# Minibinder design against XisI

The target is the XisI protein from the Terrabacteria group.

Target sequence (possibly a single domain): MDKLKQYQKVIRQVLTDYAKFLESSPDANYKVAMLFDDEHGQYAVRRIGTWEKKRFRYTDIHISLVDGKIWIEEDMTEDGIATALLEQGIPKSDIVLGFQPLYVREQMEFAVA

Starting binder: MFNKYFEKMVKADSAEEMIKYYDEALEDVIKFIKESKNMDPDERTKLLLKGNSALSKMRQHYKYWLEDQ

Backbone model:
Amino acid sequence: MDKLKQYQKVIRQVLTDYAKFLESSPDANYKVAMLFDDEHGQYAVRRIGTWEKKRFRYTDIHISLVDGKIWIEEDMTEDGIATALLEQGIPKSDIVLGFQPLYVREQMEFAVA
Amino acid sequence: MFNKYFEKMVKADSAEEMIKYYDEALEDVIKFIKESKNMDPDERTKLLLKGNSALSKMRQHYKYWLEDQ
């Protein structure tokens, strides 16, 4: 399996597991949406609902797969979704913490870009 | 370790307070990076990722708070 297809598979599995975790809440007032686009390398897990006549729409995870690197654009998970990616054998050098400014990314052990 | 800033932000009533708490959290993450170089690498990575997640939660909270004003 080439690297691109391997990373797509890992991303889809990791995000699916997290979506199932969110769906397991017995009193959830939201629906979970998984938005997977392998063609454009875009992957998201969202919670969408209505609370007291107000809509809410959280992006719990947003990942972009670009040039063999996994960009974490949004991450509301408690442990950081990169933890699950590392556990699946993806090296830190292929993960970018994309919402951090460049000067922070240069100091971390993850990829800069 | 870093969730205390998000908990403060959720209780804040102004943009100025929320920006202050975000800046404090970011400074604390940067301080951790500088001070943890001798920490076990796996433990250091786990804590950095928790900090990264806390900052992401704070940014999203602020965005939605602005929309509700």
């Amino acid at each position: 399996m080439d690297k691109l297809k391997q990373y797509q598979k890992v991303i889809r599995q990791v995000l699916t597991d997290y979506a199932k975790f969110l769906e397991s809440s017995p009193d959830a007032n939201y629906k979970v949406a998984m938005l997977f686009d392998d063609e454009h390398g875009q992957y998201a897990v969202r919670r969408i609902g209505t609370w007291e006549k107000k809509r809410f729409r959280y992006t719990d995870i947003h990942i972009s797969l670009v040039d063999g690197k996994i960009w974490i654009e949004e991450d509301m998970t408690e442990d950081g979704i990169a933890t699950a990616l590392l556990e699946q054998g993806i090296p830190k050098s292929d993960i970018v913490l994309g919402f951090q400014p460049l000067y922070v990314r240069e100091q971390m052990e993850f990829a800069v870009a | 370790m870093f969730n205390k800033y998000f908990e403060k932000m959720v209780k804040a009533d102004s943009a100025e307070e929320m920006i202050k708490y975000y800046d404090e959290a970011l400074e604390d993450v940067i301080k951790f990076i500088k001070e943890s170089k001798n920490m076990d690498p796996d433990e250091r990575t786990k804590l950095l990722l928790k900090g990264n997640s806390a900052l992401s939660k704070m940014r999203q909270h602020y965005k939605y708070w602005l929309e509700d004003q």

All structures here are modeled, and every effect on binding is a prediction rather than a measurement.

## The middle of helix 3

The first mutant combines Leu49→Arg and Gln60→Leu, and computed binding drops sharply. Binder Leu49 rests against the target's Ala82, Thr83, Leu97 and Phe110, while Gln60 hydrogen-bonds to target Glu74 and the Thr59 backbone. The mutant cannot be placed reliably. Burying a charge in Leu49's largely nonpolar site is a plausible cause, though the swaps are not separated.

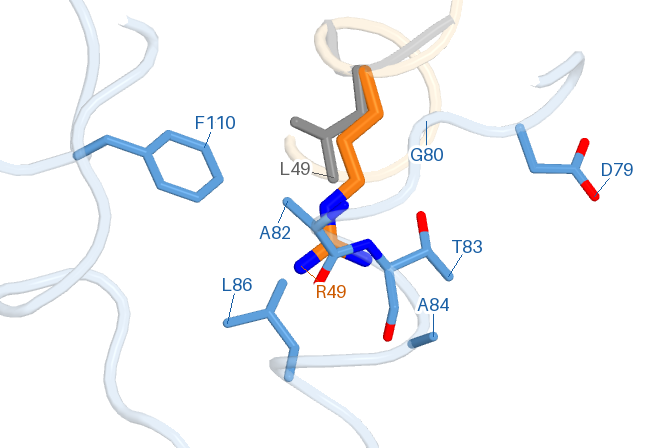
Leu49→Arg, laid onto the earlier design's pose, with the old side chain gray, the new one orange, and target residues including Ala82, Thr83 and Phe110 blue. Here and below, any dashes link polar atoms that lie close in one sampled model; the text goes by what most predictions agree on, which may be fewer bonds.

With Asn52→Trp and Ser53→Trp, predicted binding is greatly reduced. Binder Asn52 touches target Leu97 and Phe99 and hydrogen-bonds to Gln100; Ser53 bonds to the backbone of target Asp75 and Thr77. No dependable binding mode emerges, perhaps because two bulky rings cannot fit where small polar groups sit.

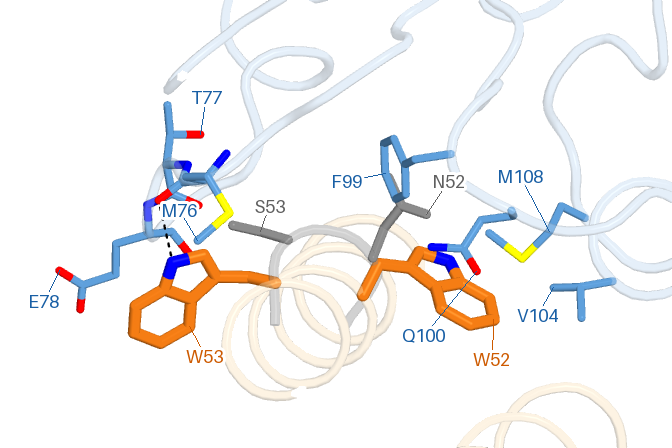
Asn52→Trp and Ser53→Trp near target Thr77, Phe99 and Gln100.

Asn52→Ile alone comes out behind in the prediction. Isoleucine still meets target Leu97 and Phe99, and the binder's backbone bonds to Gln100, but the side chain can no longer form hydrogen bonds. The site seems to favor asparagine's amide despite its nonpolar neighbors.

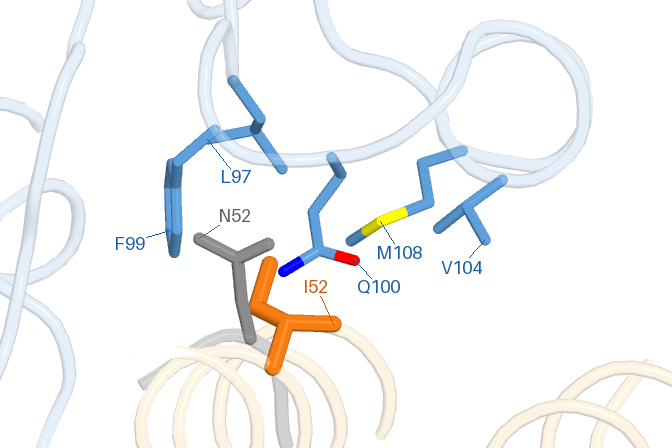
Asn52→Ile beside target Leu97, Phe99 and Gln100.

Leu48→Ile raises computed binding, and this mutant becomes the working design. Either side chain lies against target Met108, and elsewhere binder Arg59 gains a salt bridge to target Glu74. A small shift in how the helix sits may be responsible; the local contact does not explain the gain.

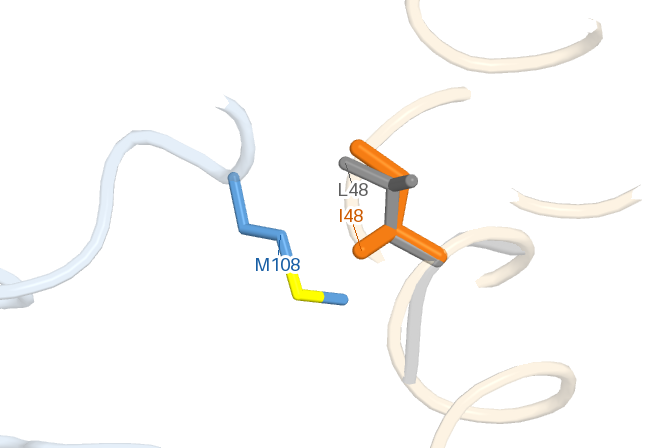
Leu48→Ile next to target Met108.

Leu49→Trp is predicted to be severely damaging. The ring keeps target Ala82, Leu97 and Phe110, leaves Thr83 and spreads onto Asp79, Gly80 and Phe99. Binder helix 2 picks up contacts, but Arg44 loses its salt bridge to target Glu109 and Thr45 separates from target Lys92. An oversized side chain appears to lever that end of helix 3 away.

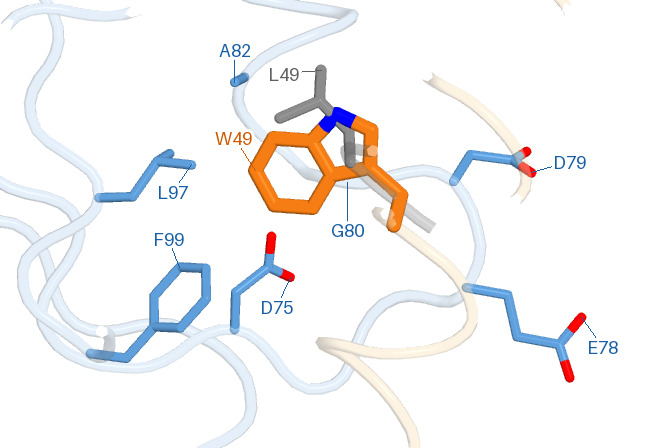
Leu49→Trp among target Asp79, Gly80, Ala82, Leu97 and Phe99.

The pair Arg44→Met and Ser53→Gly falls far behind in the prediction. It removes the binder's charged partner for target Glu109 and the hydroxyl that bonds to the target's backbone, and the model finds no trustworthy placement.

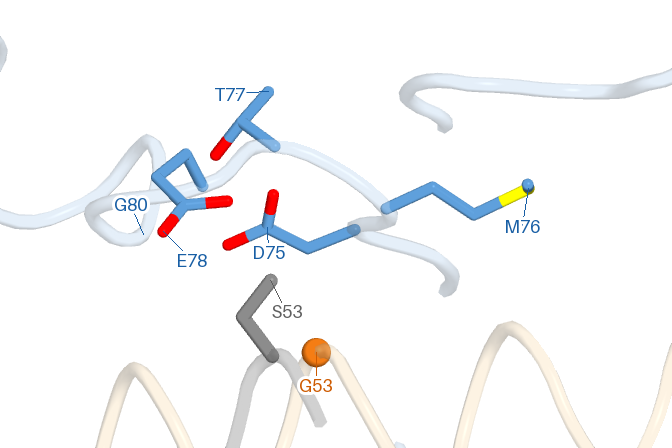
Ser53→Gly, from the double mutant, near target Asp75 and Thr77.

With only Ser53→Gly, computed binding goes down. Glycine merely grazes target Asp75 and Thr77, and binder Lys57 loses its salt bridge to target Glu78. The hydroxyl probably anchors the helix here, and glycine also tends to loosen helices. The milder loss suggests that removing Arg44 adds to the double mutant's damage.

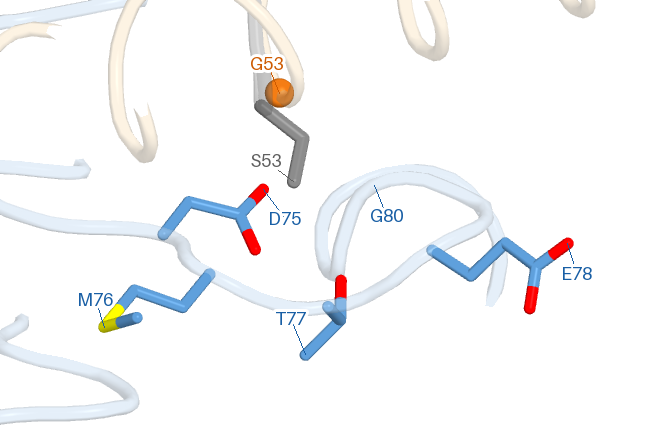
Ser53→Gly alone, facing target Asp75, Met76 and Thr77.

Leu49→Ile with Lys57→Arg greatly improves predicted binding, and both swaps join the working design. Ile49 keeps target Ala82 and Phe110, trading Thr83 and Leu97 for Gly80. Binder Arg57 lies along target Met76 and Glu78 without lysine's salt bridge. On binder helix 2, Tyr22 gains a hydrogen bond to target Gln100, Val29 meets Met108 and Ile30 meets Gln107, although a few contacts elsewhere lapse. The binder may be seated better overall, but neither swap can be credited alone.

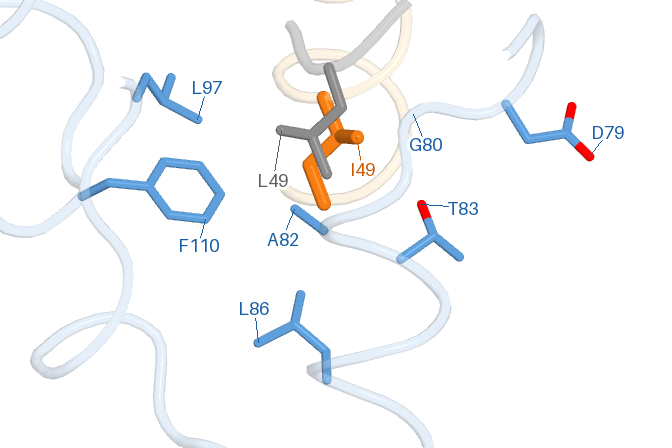
Leu49→Ile near target Gly80, Ala82 and Phe110.

## Around target Glu74, Phe99 and Gln100

Lys63→Asp reduces predicted binding. Binder Lys63 only brushes target Glu74, and aspartate makes no lasting contact; binder Tyr22 also loses its bond to target Gln100. A negative charge is probably unwelcome near this acidic stretch.

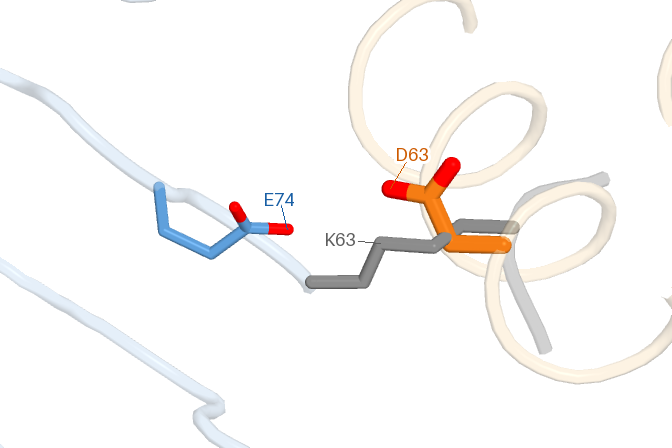
Lys63→Asp near target Glu74.

Arg59→Gln is predicted to be advantageous and is carried forward. At this stage the binder's arginine has little contact with target Phe99, whereas glutamine hydrogen-bonds to the Phe99 backbone and to Gln100. Binder Lys63 also forms a salt bridge with target Glu74. A shorter, neutral amide seems better matched to these polar groups.

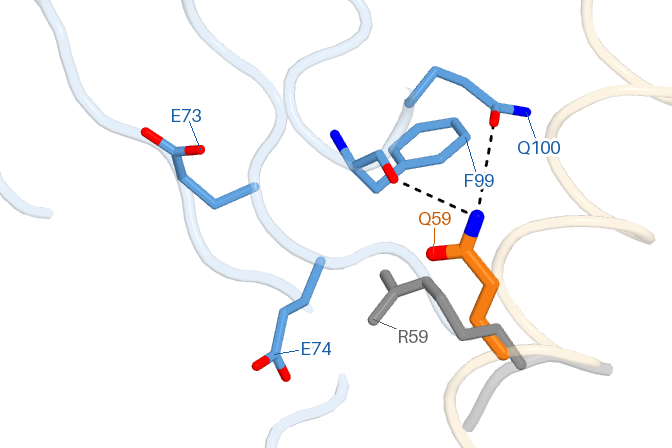
Arg59→Gln beside target Glu74, Phe99 and Gln100.

Computed binding goes down with Ile49→Val and Asn52→Ala. Valine retains isoleucine's target partners and adds Thr83. Alanine keeps only target Leu97, giving up Phe99, Met108 and the bond to Gln100, which binder Gln59 also releases. These losses point toward position 52, though valine's share is untested.

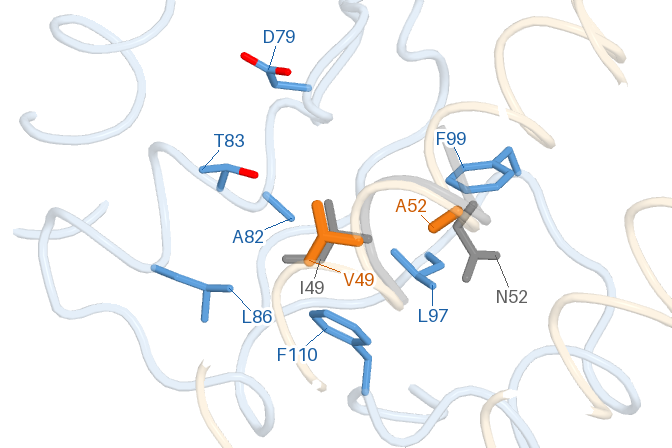
Ile49→Val and Asn52→Ala near target Ala82, Leu97, Phe99 and Phe110.

## Helix 2 and target Val104

Leu26→His lowers computed binding steeply. The binder's leucine touches target Val104, but histidine meets Pro101 instead. Binder Ile30 moves onto target Tyr103 and Val104, while Tyr22 loses target Gln100 and Val29 loses Met108. A polar ring likely fits this nonpolar spot poorly and displaces helix 2.

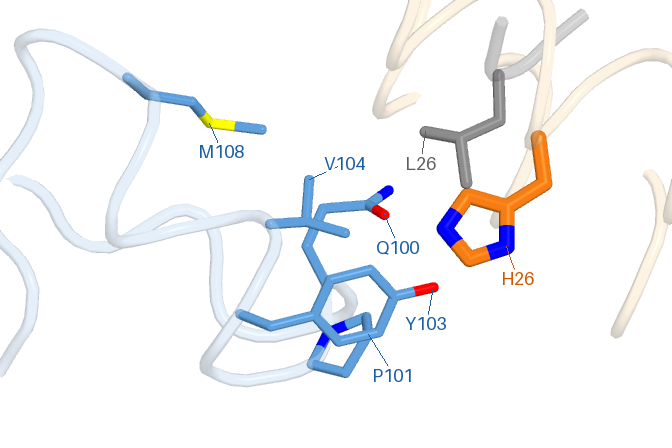
Leu26→His beside target Pro101, Tyr103 and Val104.

## Target Met76 and the ends of helix 3

Gln60→Met leaves predicted binding essentially unchanged. In the working design, binder Gln60 rests against target Glu74 and Met76 without its original hydrogen bonds. Methionine makes the same contacts, so the amide appears dispensable.

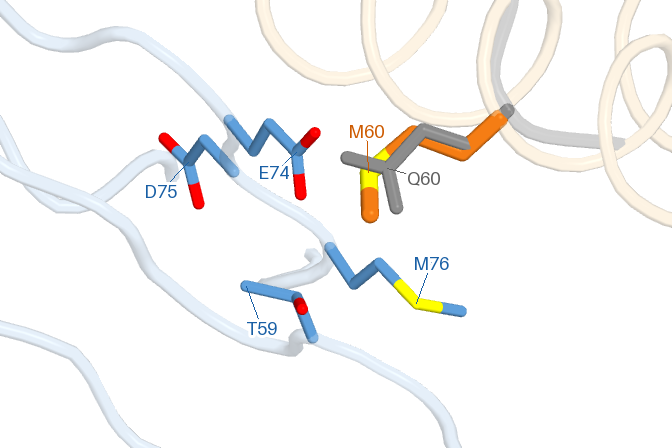
Gln60→Met against target Glu74 and Met76.

Gln60→Val is predicted to be tolerated. The shorter side chain still reaches target Glu74 and Met76. Binder Ser56 loses some contact with target Asp75 and Lys63 loses its salt bridge, with no clear net cost.

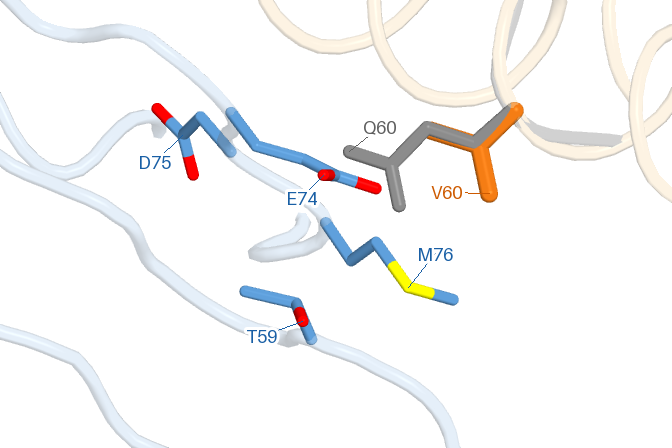
Gln60→Val near target Glu74, Asp75 and Met76.

Gln60→Pro together with Tyr64→Phe comes out far behind in the prediction. Neither new residue stays in contact, so position 60 gives up target Glu74 and Met76, and position 64 gives up target Tyr58. Binder Tyr22 and Gln59 also lose their bonds to target Gln100. Proline probably distorts the helix, but the missing tyrosine hydroxyl may contribute.

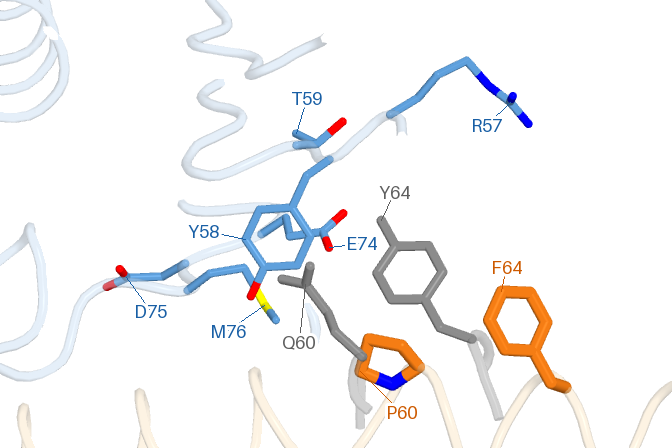
Gln60→Pro and Tyr64→Phe near target Tyr58, Glu74 and Met76.

For Ile33→Tyr with Arg57→Gln, predicted binding is reduced. On helix 2, tyrosine extends beyond target Met108 to Gln107 and Glu109. Binder Thr45 now bonds to Glu109, but Arg44 loses its salt bridge there, and Val29 and Asn52 leave target Met108. Binder Gln57 keeps target Met76 but not Glu78. Crowding at 33 or the lost charge at 57 could be responsible.

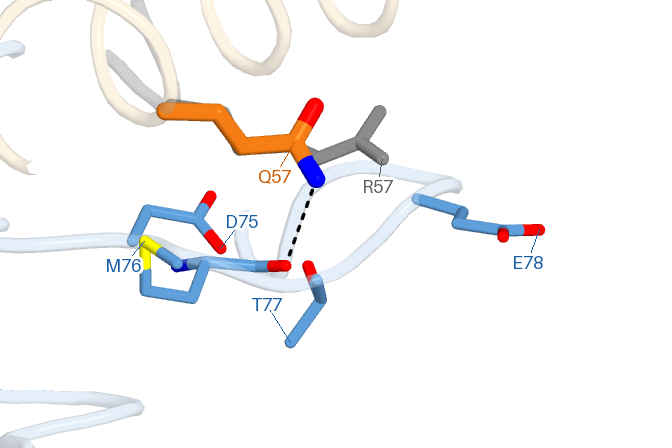
Arg57→Gln beside target Met76 and Glu78.

With Gln60→Ile, computed binding holds about level. Isoleucine touches target Met76 but no longer Glu74, suggesting that modest contact with the methionine is enough here.

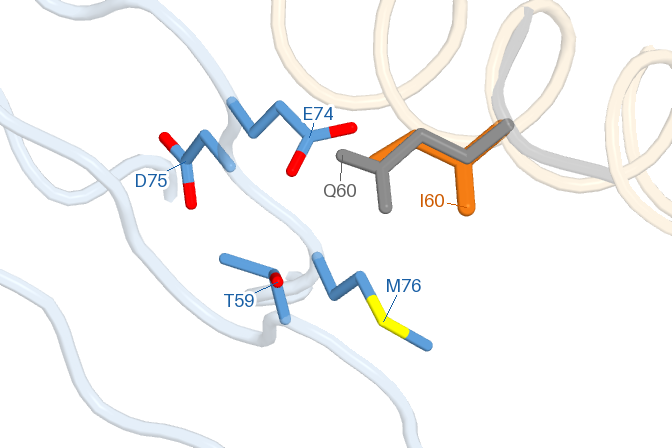
Gln60→Ile near target Glu74 and Met76.

Thr45→Trp is predicted to be damaging. Binder Thr45 touches target Lys92, and tryptophan keeps that contact while adding Glu109 and Phe110. The contacts do not explain the loss, though the large ring may be an awkward fit.

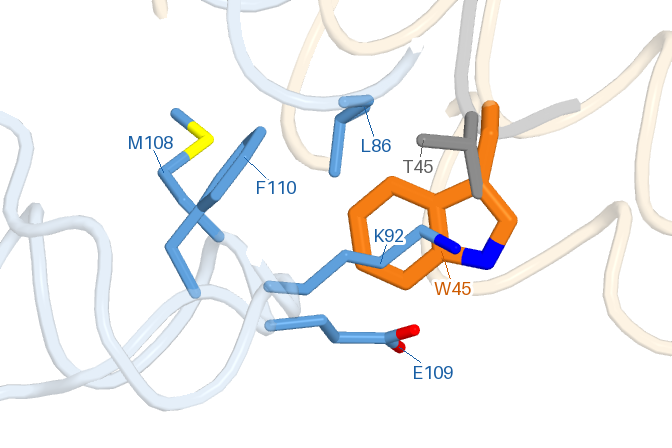
Thr45→Trp among target Lys92, Glu109 and Phe110.

## The resulting design

The best design carries Leu48→Ile, Leu49→Ile, Lys57→Arg and Arg59→Gln. Its predicted binding is far better than the starting binder's, and its interface is modeled with confidence.

Final binder: MFNKYFEKMVKADSAEEMIKYYDEALEDVIKFIKESKNMDPDERTKLIIKGNSALSRMQQHYKYWLEDQ

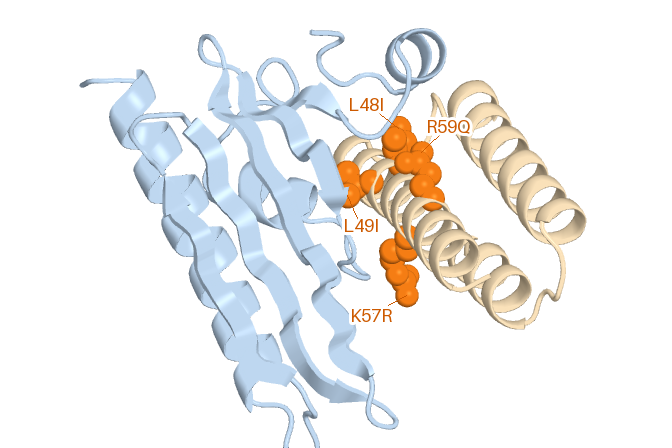
The final complex, with the target pale blue, the binder pale orange and the side chains that differ from the start as orange spheres.

## What XisI favors in a binder

The predictions favor medium-sized aliphatic side chains on the target's nonpolar patches. Binder Ile49 covers target Gly80, Ala82 and Phe110, while Leu26, Val29 and Ile33 hold helix 2 against target Val104 and Met108. Isoleucine is preferred to leucine at binder position 48, for unclear reasons.

Compact polar side chains are favored at the center: binder Ser53 for the target backbone at Thr77, and Asn52 and Gln59 for target Phe99 and Gln100, supported by Tyr22. Positive charges suit the acidic rim, with binder Arg44, Lys50, Arg57 and Lys63 facing target Glu109, Asp79, Glu78 and Glu74, respectively, although their individual worth is less certain. Binder position 60 is permissive, accepting glutamine, methionine, valine or isoleucine.

The predictions disfavor tryptophan at binder position 45 or 49, histidine at 26, isoleucine at 52, glycine at 53 and aspartate at 63. Arginine at 49, tryptophans at 52 and 53, and proline at 60 also look risky, on evidence from double mutants only. Extra bulk can add contacts and still lower predicted binding, so the models favor side chains that let both helices stay seated.